Side-chain swaps in a nanobody against a phosphopantetheine-binding protein

The target is a phosphopantetheine-binding protein from Thermodesulfobacteriota, possibly a single domain of it.

Target sequence: MELIEELKQLMLEVGVEPAVVEQLDPSRLLAQQGVDSLDGPAFVMAVERRYGINISDADALRLKTLENFADRIGAGR

Starting nanobody, numbered sequentially along the chain: EVQLVESGGGLVQPGGSLRLSCAASGRLNNNVTMGWFRQAPGKGRELVASIYLGTGRAYYPDSVEGRFTISRDNAKRMVYLQMNSLRAEDTAVYYCAAKLVIRPGVSEKYWGQGTQVTVSS

Here is the predicted structure of the unmutated complex.
């Protein structure tokens, strides 16, 4: 399974609506695609737990697209 | 149901500080993100801080420029917003909000009634 698809599954797990998740474009801003502004902290935590990485508060501010998260996960291998 | 009640708003001079409180009651667990939003007259509602109650992980948009701090007290079911170095542009009604994850793909969102913050000479 591609990393982007895993991230979409994590979006579901943190409560993002399926219709929103199905339409997510990995290169576009999550905030412009219906991801609630309150979803950020839970999603960052879910990514940290799933991939065994630490995302600093400063790094989290720069993670605005699914591709950003995927790149961060790759960098922390 | 979850109920949210804000307090701590008021009139403050530029450069001053204020601390807002949000009391949560009802069916709440730690799998919830809470936040503060503000709405100035004629403008949309914007997020100013959020916190995941399970870990205390906080998020702040660039617009608050490090002047605001959100914190939690899970035992008291309280969330706080410390606002420092206040400016006239911070004048708004401030709302507490919570997003509770029920199950994958399903969440519920709750709002408080709002508390007015006015920054004026």
């Amino acid at each position: 399974m591609e990393l982007i698809e895993e991230l979409k599954q994590l979006m579901l797990e943190v409560g993002v609506e399926p219709a929103v998740v199905e339409q997510l474009d990995p290169s576009r801003l999550l905030a412009q695609q219906g991801v609630d502004s309150l979803d950020g902290p839970a999603f960052v935590m879910a990514v940290e737990r799933r991939y065994g990485i630490n995302i600093s508060d400063a790094d989290a501010l720069r993670l605005k697209t699914l591709e950003n998260f995927a790149d961060r996960i790759g960098a922390g291998r | 149901e979850v109920q949210l009640v804000e307090s701590g708003g008021g009139l403050v001079q530029p450069g001053g500080s204020l601390r807002l409180s949000c009391a949560a009651s009802g069916r709440l667990n730690n799998n919830v993100t809470m936040g503060w939003f503000r709405q100035a007259p004629g403008k949309g509602r914007e997020l100013v801080a959020s916190i995941y109650l399970g870990t205390g992980r906080a998020y702040y948009p660039d617009s608050v420029e490090g002047r605001f701090t959100i914190s939690r007290d899970n035992a008291k079911r309280m969330v706080y917003l410390q606002m420092n170095s206040l400016r006239a542009e911070d004048t708004a009604v401030y709302y507490c909000a919570a997003k509770l994850v029920i199950r994958p793909g399903v969440s519920e969102k709750y709002w408080g009634q709002g508390t007015q913050v006015t920054v004026s000479s």

All structures and binding outcomes here are computed, and none is measured.

The first variant combines T33→Q in CDR1 with S107→R in CDR3. In the starting design, which serves as the template, T33 rests against target L38 and P41, and S107 hydrogen-bonds to the target's G15 backbone. Predicted affinity decreases. The model cannot place the variant reliably, perhaps because longer side chains crowd these sites.

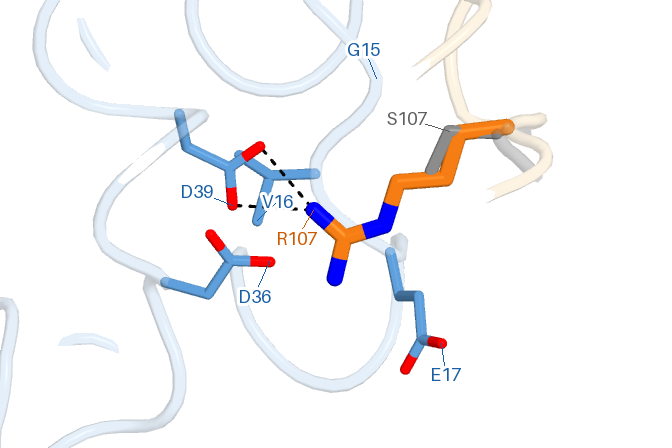
S107→R beside target G15, D36 and D39, with the old side chain gray, the new one orange and target residues blue. Each close-up shows one of several predicted models, with close polar atoms joined by dashes; the text goes by what most predictions agree on, which may be fewer bonds.

Next come R57→V in CDR2 and V106→Y in CDR3. R57 forms salt bridges with target E48 and D57 and hydrogen-bonds to the I55 and S56 backbone, while V106 grazes target G15. The variant ranks far lower, and its position is uncertain. Valine cannot supply arginine's charge pairing, though tyrosine may share the blame.

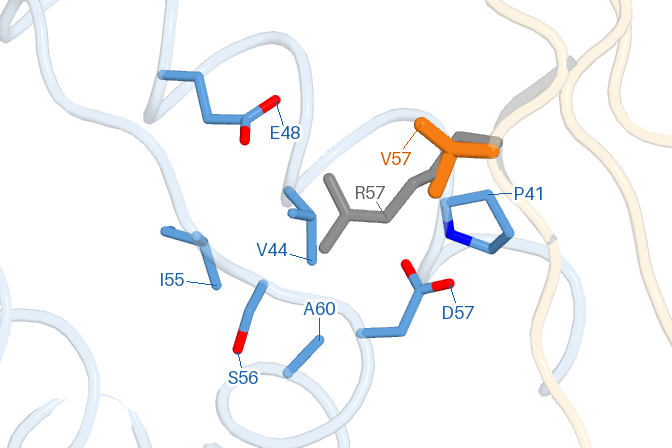
R57→V, overlaid on the template's pose, with target E48, I55, S56 and D57.

Y52→N and V101→M alter a CDR2 ring lying against target P41, A42 and M45 and a CDR3 side chain meeting target V14 and G15. Predicted binding is sharply reduced. No dependable complex emerges, but asparagine plausibly covers the nonpolar patch less well.

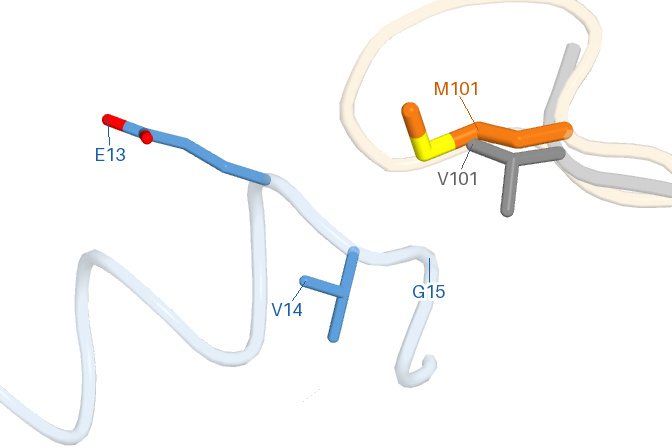
V101→M near target E13, V14 and G15.

T33→L is paired with S50→R in CDR2. T33 contacts target L38 and P41, and S50 skims both, along with S37. The variant comes out far behind in the prediction, with no settled binding mode. Both swaps add bulk to the same stretch, suggesting limited room.

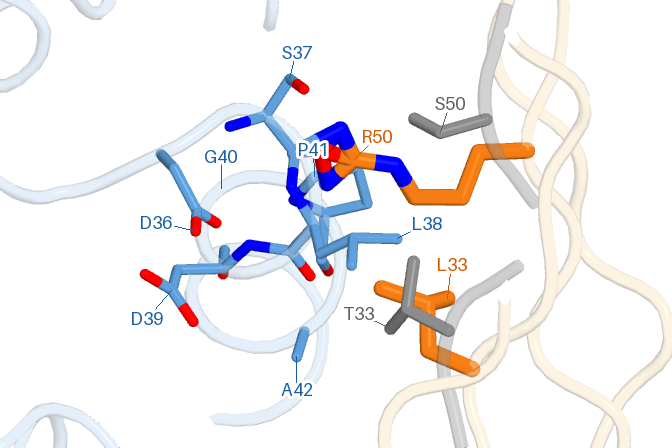
S50→R and T33→L near target S37, L38 and P41.

K99→Y and K109→Y replace CDR3 lysines. K99 lies against target D36 and L38 and forms salt bridges with D36 and D39; K109 also pairs with D36. Predicted affinity decreases steeply and the pose is unresolved. The likely cause is that neutral rings cannot balance this acidic patch.

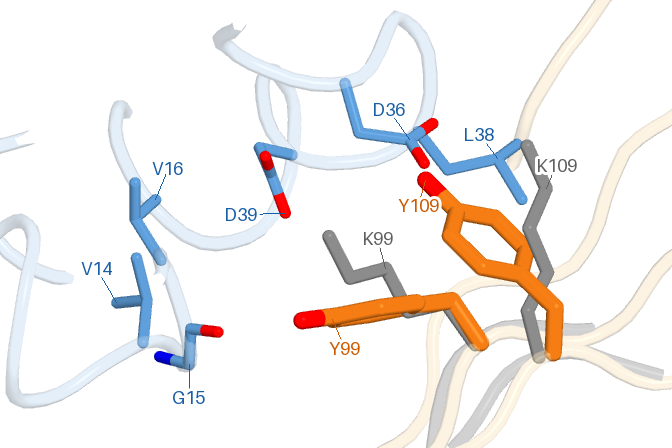
K99→Y and K109→Y, overlaid on the template's pose, with target D36, L38 and D39.

K99→T changes the partner of those aspartates, while P104→L replaces a CDR3 proline touching target E13. By the model, the variant is much less likely to bind, and it has no trustworthy placement. Threonine lacks lysine's reach and charge, and losing proline may loosen the loop.

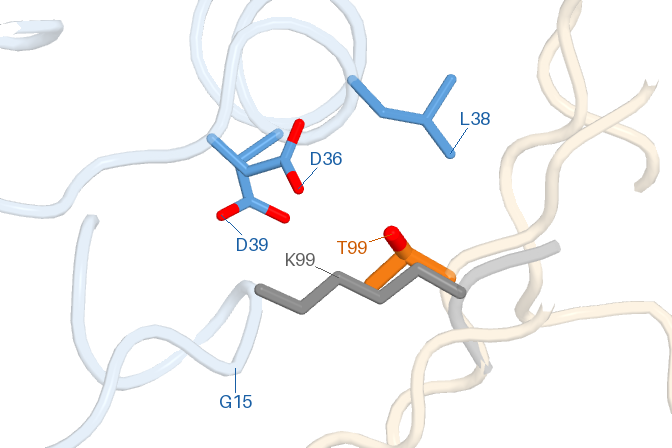
K99→T beside target D36, L38 and D39.

K99→F is combined with G105→L, at a CDR3 glycine whose backbone hydrogen-bonds to that of target L12. The variant ranks far lower, without a reliable structure. Phenylalanine cannot make K99's salt bridges, and leucine may restrict a backbone shape that glycine permits.

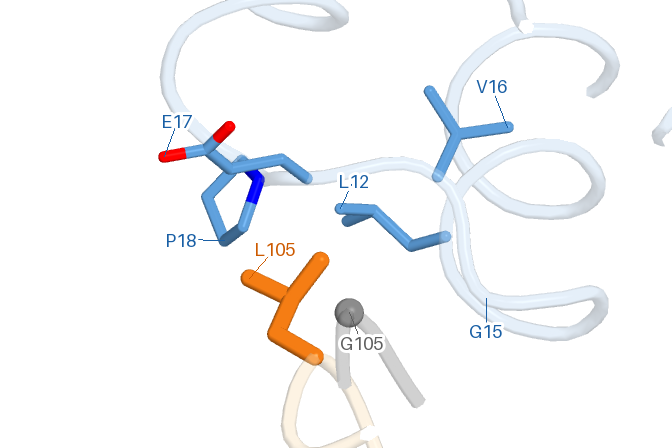
G105→L, overlaid on the template's pose, with target L12, G15 and P18.

T33→G and K99→I change two side chains that touch target L38. Predicted binding is greatly reduced, and the arrangement stays in doubt. Isoleucine is nonpolar like L38, but that apparently cannot offset the combined loss of lysine's charge and threonine's side chain.

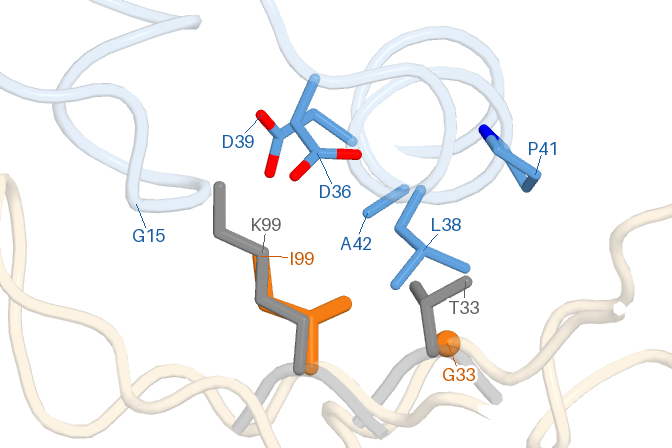
K99→I and T33→G near target D36, L38, D39 and P41.

T55→S in CDR2 accompanies V101→I. T55 brushes target M45, and V101 meets target V14 and G15. Predicted affinity increases, making this the template. S55 now sits against M45, while I101 keeps the V14 contact but not G15. A closer fit at either nonpolar residue could explain the gain.

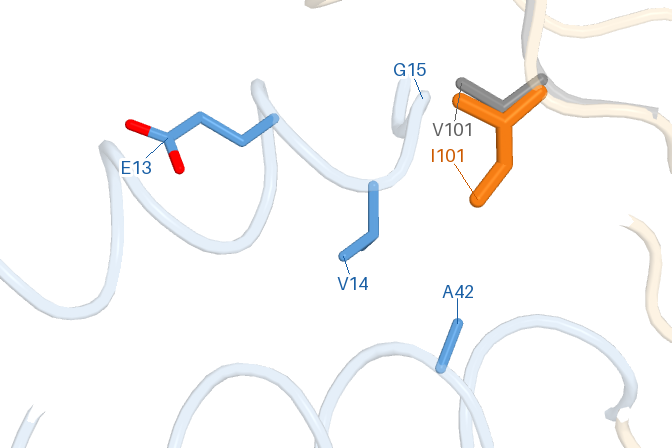
V101→I near target E13, V14 and G15.

S50→A is tested with R57→V. S50 lightly contacts target L38 and P41, while R57 pairs with target E48 and D57 and bonds to the I55 backbone. The variant ranks lower. A50 and the binder's Y59 gain contact with P41, and V57 meets target M45. This nonpolar packing seems insufficient to replace the salt bridges, although the complex can be modelled without them.

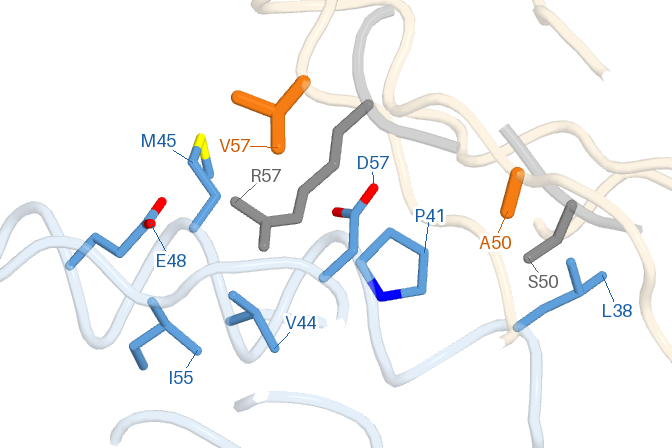
R57→V and S50→A near target P41, M45, E48 and D57.

G105→K and V106→H alter the backbone partner of target L12 and a neighbor grazing target G15. Predicted binding is reduced. K105 keeps the hydrogen bond and adds contact with target L12 and P18, H106 stays peripheral, and the binder's P104 leaves target E13. These contacts do not clearly explain the decline.

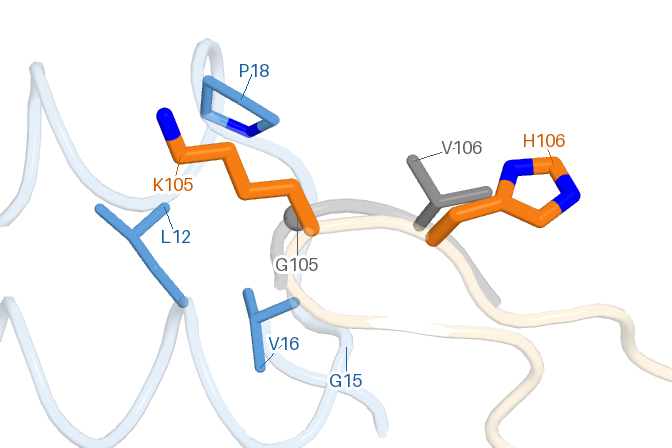
G105→K and V106→H beside target L12, G15 and P18.

N31→R in CDR1 and G54→S in CDR2 replace residues with no persistent target contact. The variant comes out ahead in the prediction and becomes the template. R31 hydrogen-bonds to the target's E13 backbone, S54 stays clear of the target, and the binder's P104 loses its contact with E13. Arginine's reach and charge may suit this acidic target, though its effect is not isolated.

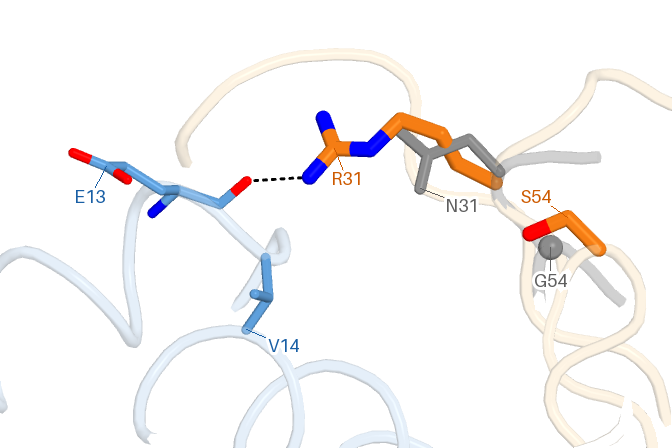
N31→R and G54→S, with target E13 and V14.

Y52→F and R57→L both fall in CDR2. Y52 now contacts target A42 and M45, and R57 retains its links to target E48, D57 and I55. Predicted affinity decreases sharply, with no dependable pose. Since phenylalanine preserves the ring, the lost charge is the likelier cause, but the tyrosine hydroxyl may also matter.

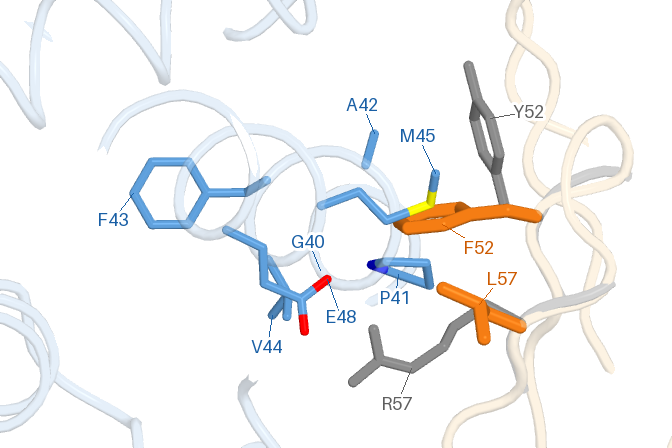
R57→L and Y52→F, overlaid on the template's pose, with target A42, M45 and E48.

A98→L and K99→I are adjacent in CDR3. A98 skims target L38, while K99 touches it and pairs with target D36 and D39. The variant ranks far lower and cannot be placed with confidence. As in earlier K99 swaps, the aspartates lose a positive partner, a probable cost.

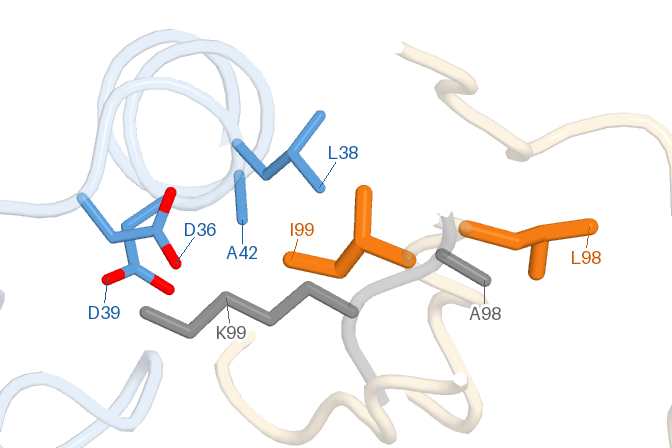
K99→I and A98→L near target D36, L38 and D39.

Y59→W in CDR2 comes with L100→E in CDR3. Y59 lies against target P41, V44 and A60, whereas L100 has no lasting contact. Predicted binding is improved, and both swaps enter the template. W59 covers P41, V44 and M45, the binder's S55 gives up M45, and E100 makes no stable contact. The broader ring plausibly suits this nonpolar surface, though E100 could help indirectly.

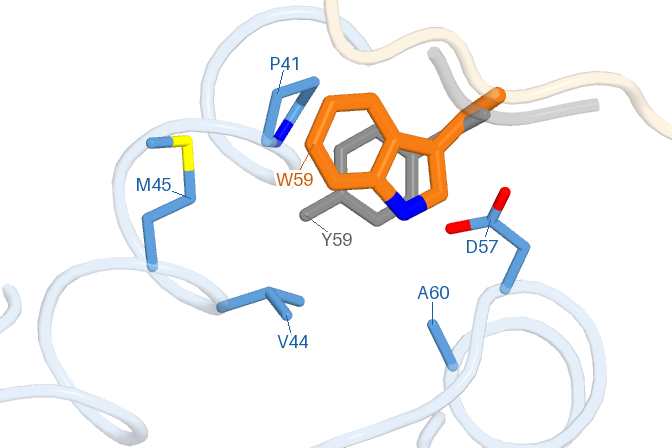
Y59→W beside target P41, V44, M45 and A60.

S50→Y and R103→N change marginal contacts, S50 with target L38 and P41 and CDR3's R103 with target L12 and G15. The variant falls far behind in the prediction. N103 remains marginal, but Y50 presses against L38 and P41 and hydrogen-bonds to the target's S37 and L38 backbone. Binder A97 and K109 also reach L38, and K99 bonds to the target's V14 backbone. However, R31 loses its bond to target E13, R57 its salt bridge to D57, and K99 its packing against D36. The bulky ring may displace the binder from better interactions.

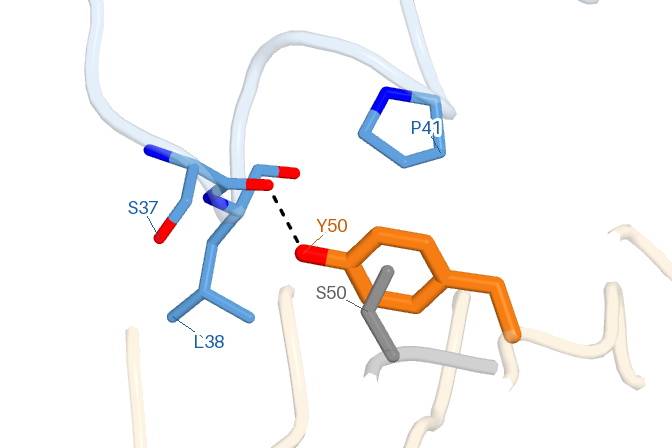
S50→Y near target S37, L38 and P41.

T33→S and V106→I modify a threonine resting on target P41 and a valine grazing target G15. The variant is much less likely to bind, by the model. S33 trades P41 for a hydrogen bond to the target's L38 backbone, I106 stays peripheral, and the binder's S55 regains target M45. Threonine's methyl group may matter, but the contacts hardly explain so large a drop.

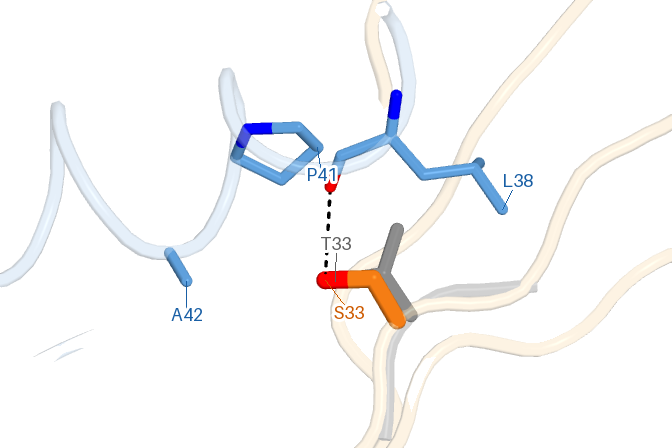
T33→S beside target L38, P41 and A42.

A97→Y and P104→G replace CDR3 residues that only brush the target, A97 at L38 and P104 at L12 and E13. Predicted affinity decreases greatly, leaving the complex ill-defined. Bulk at the loop's base or flexibility near its tip may disturb its shape.

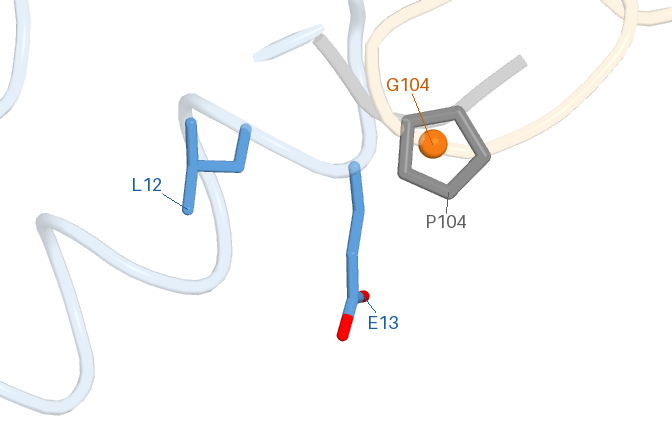
P104→G near target L12 and E13.

Y52→R and S107→N alter the ring against target M45 and the serine that touches target G15 and bonds to its backbone. The variant ranks far lower, with no reliable placement. A charged group may suit the methionine poorly, and asparagine may not fit where serine does.

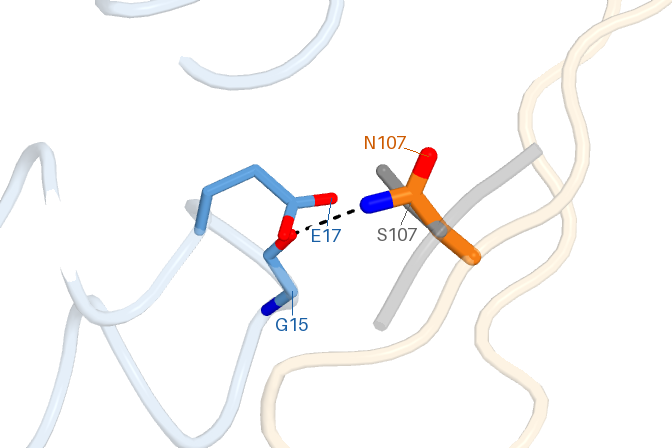
S107→N near target G15 and E17.

The best design carries N31→R, G54→S, T55→S, Y59→W, L100→E and V101→I. It ranks far higher than the start, and its predicted interface is confident.

Final sequence: EVQLVESGGGLVQPGGSLRLSCAASGRLNNRVTMGWFRQAPGKGRELVASIYLSSGRAWYPDSVEGRFTISRDNAKRMVYLQMNSLRAEDTAVYYCAAKEIIRPGVSEKYWGQGTQVTVSS

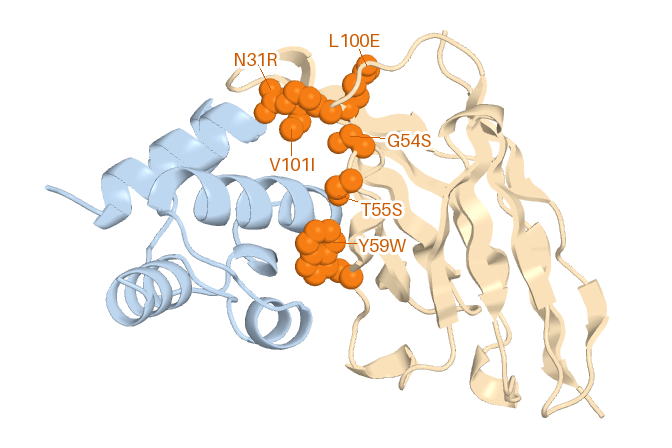
The final complex, with the target pale blue, the binder pale orange and side chains that differ from the start as orange spheres.

Because every variant pairs two swaps, preferences at single positions are inferences. The predictions favor positive side chains facing the target's acidic sites: K99 at D36 and D39, K109 at D36, and R57 at E48 and D57. Between these sites they favor nonpolar cover, with W59 over target P41, V44 and M45, Y52 against M45, T33 against P41, and framework F37 and L47 at target L38 and S37. Along the target's L12 to G15 stretch, they favor branched I101 against V14 and hydrogen bonds to the backbone from long R31 and small G105 and S107.

The predictions weigh against neutralizing binder positions 57 or 99, putting bulk at 50, or replacing T33, Y52, P104 or G105, even with groups that add contacts. They favor keeping the salt bridges while refining the fit around them.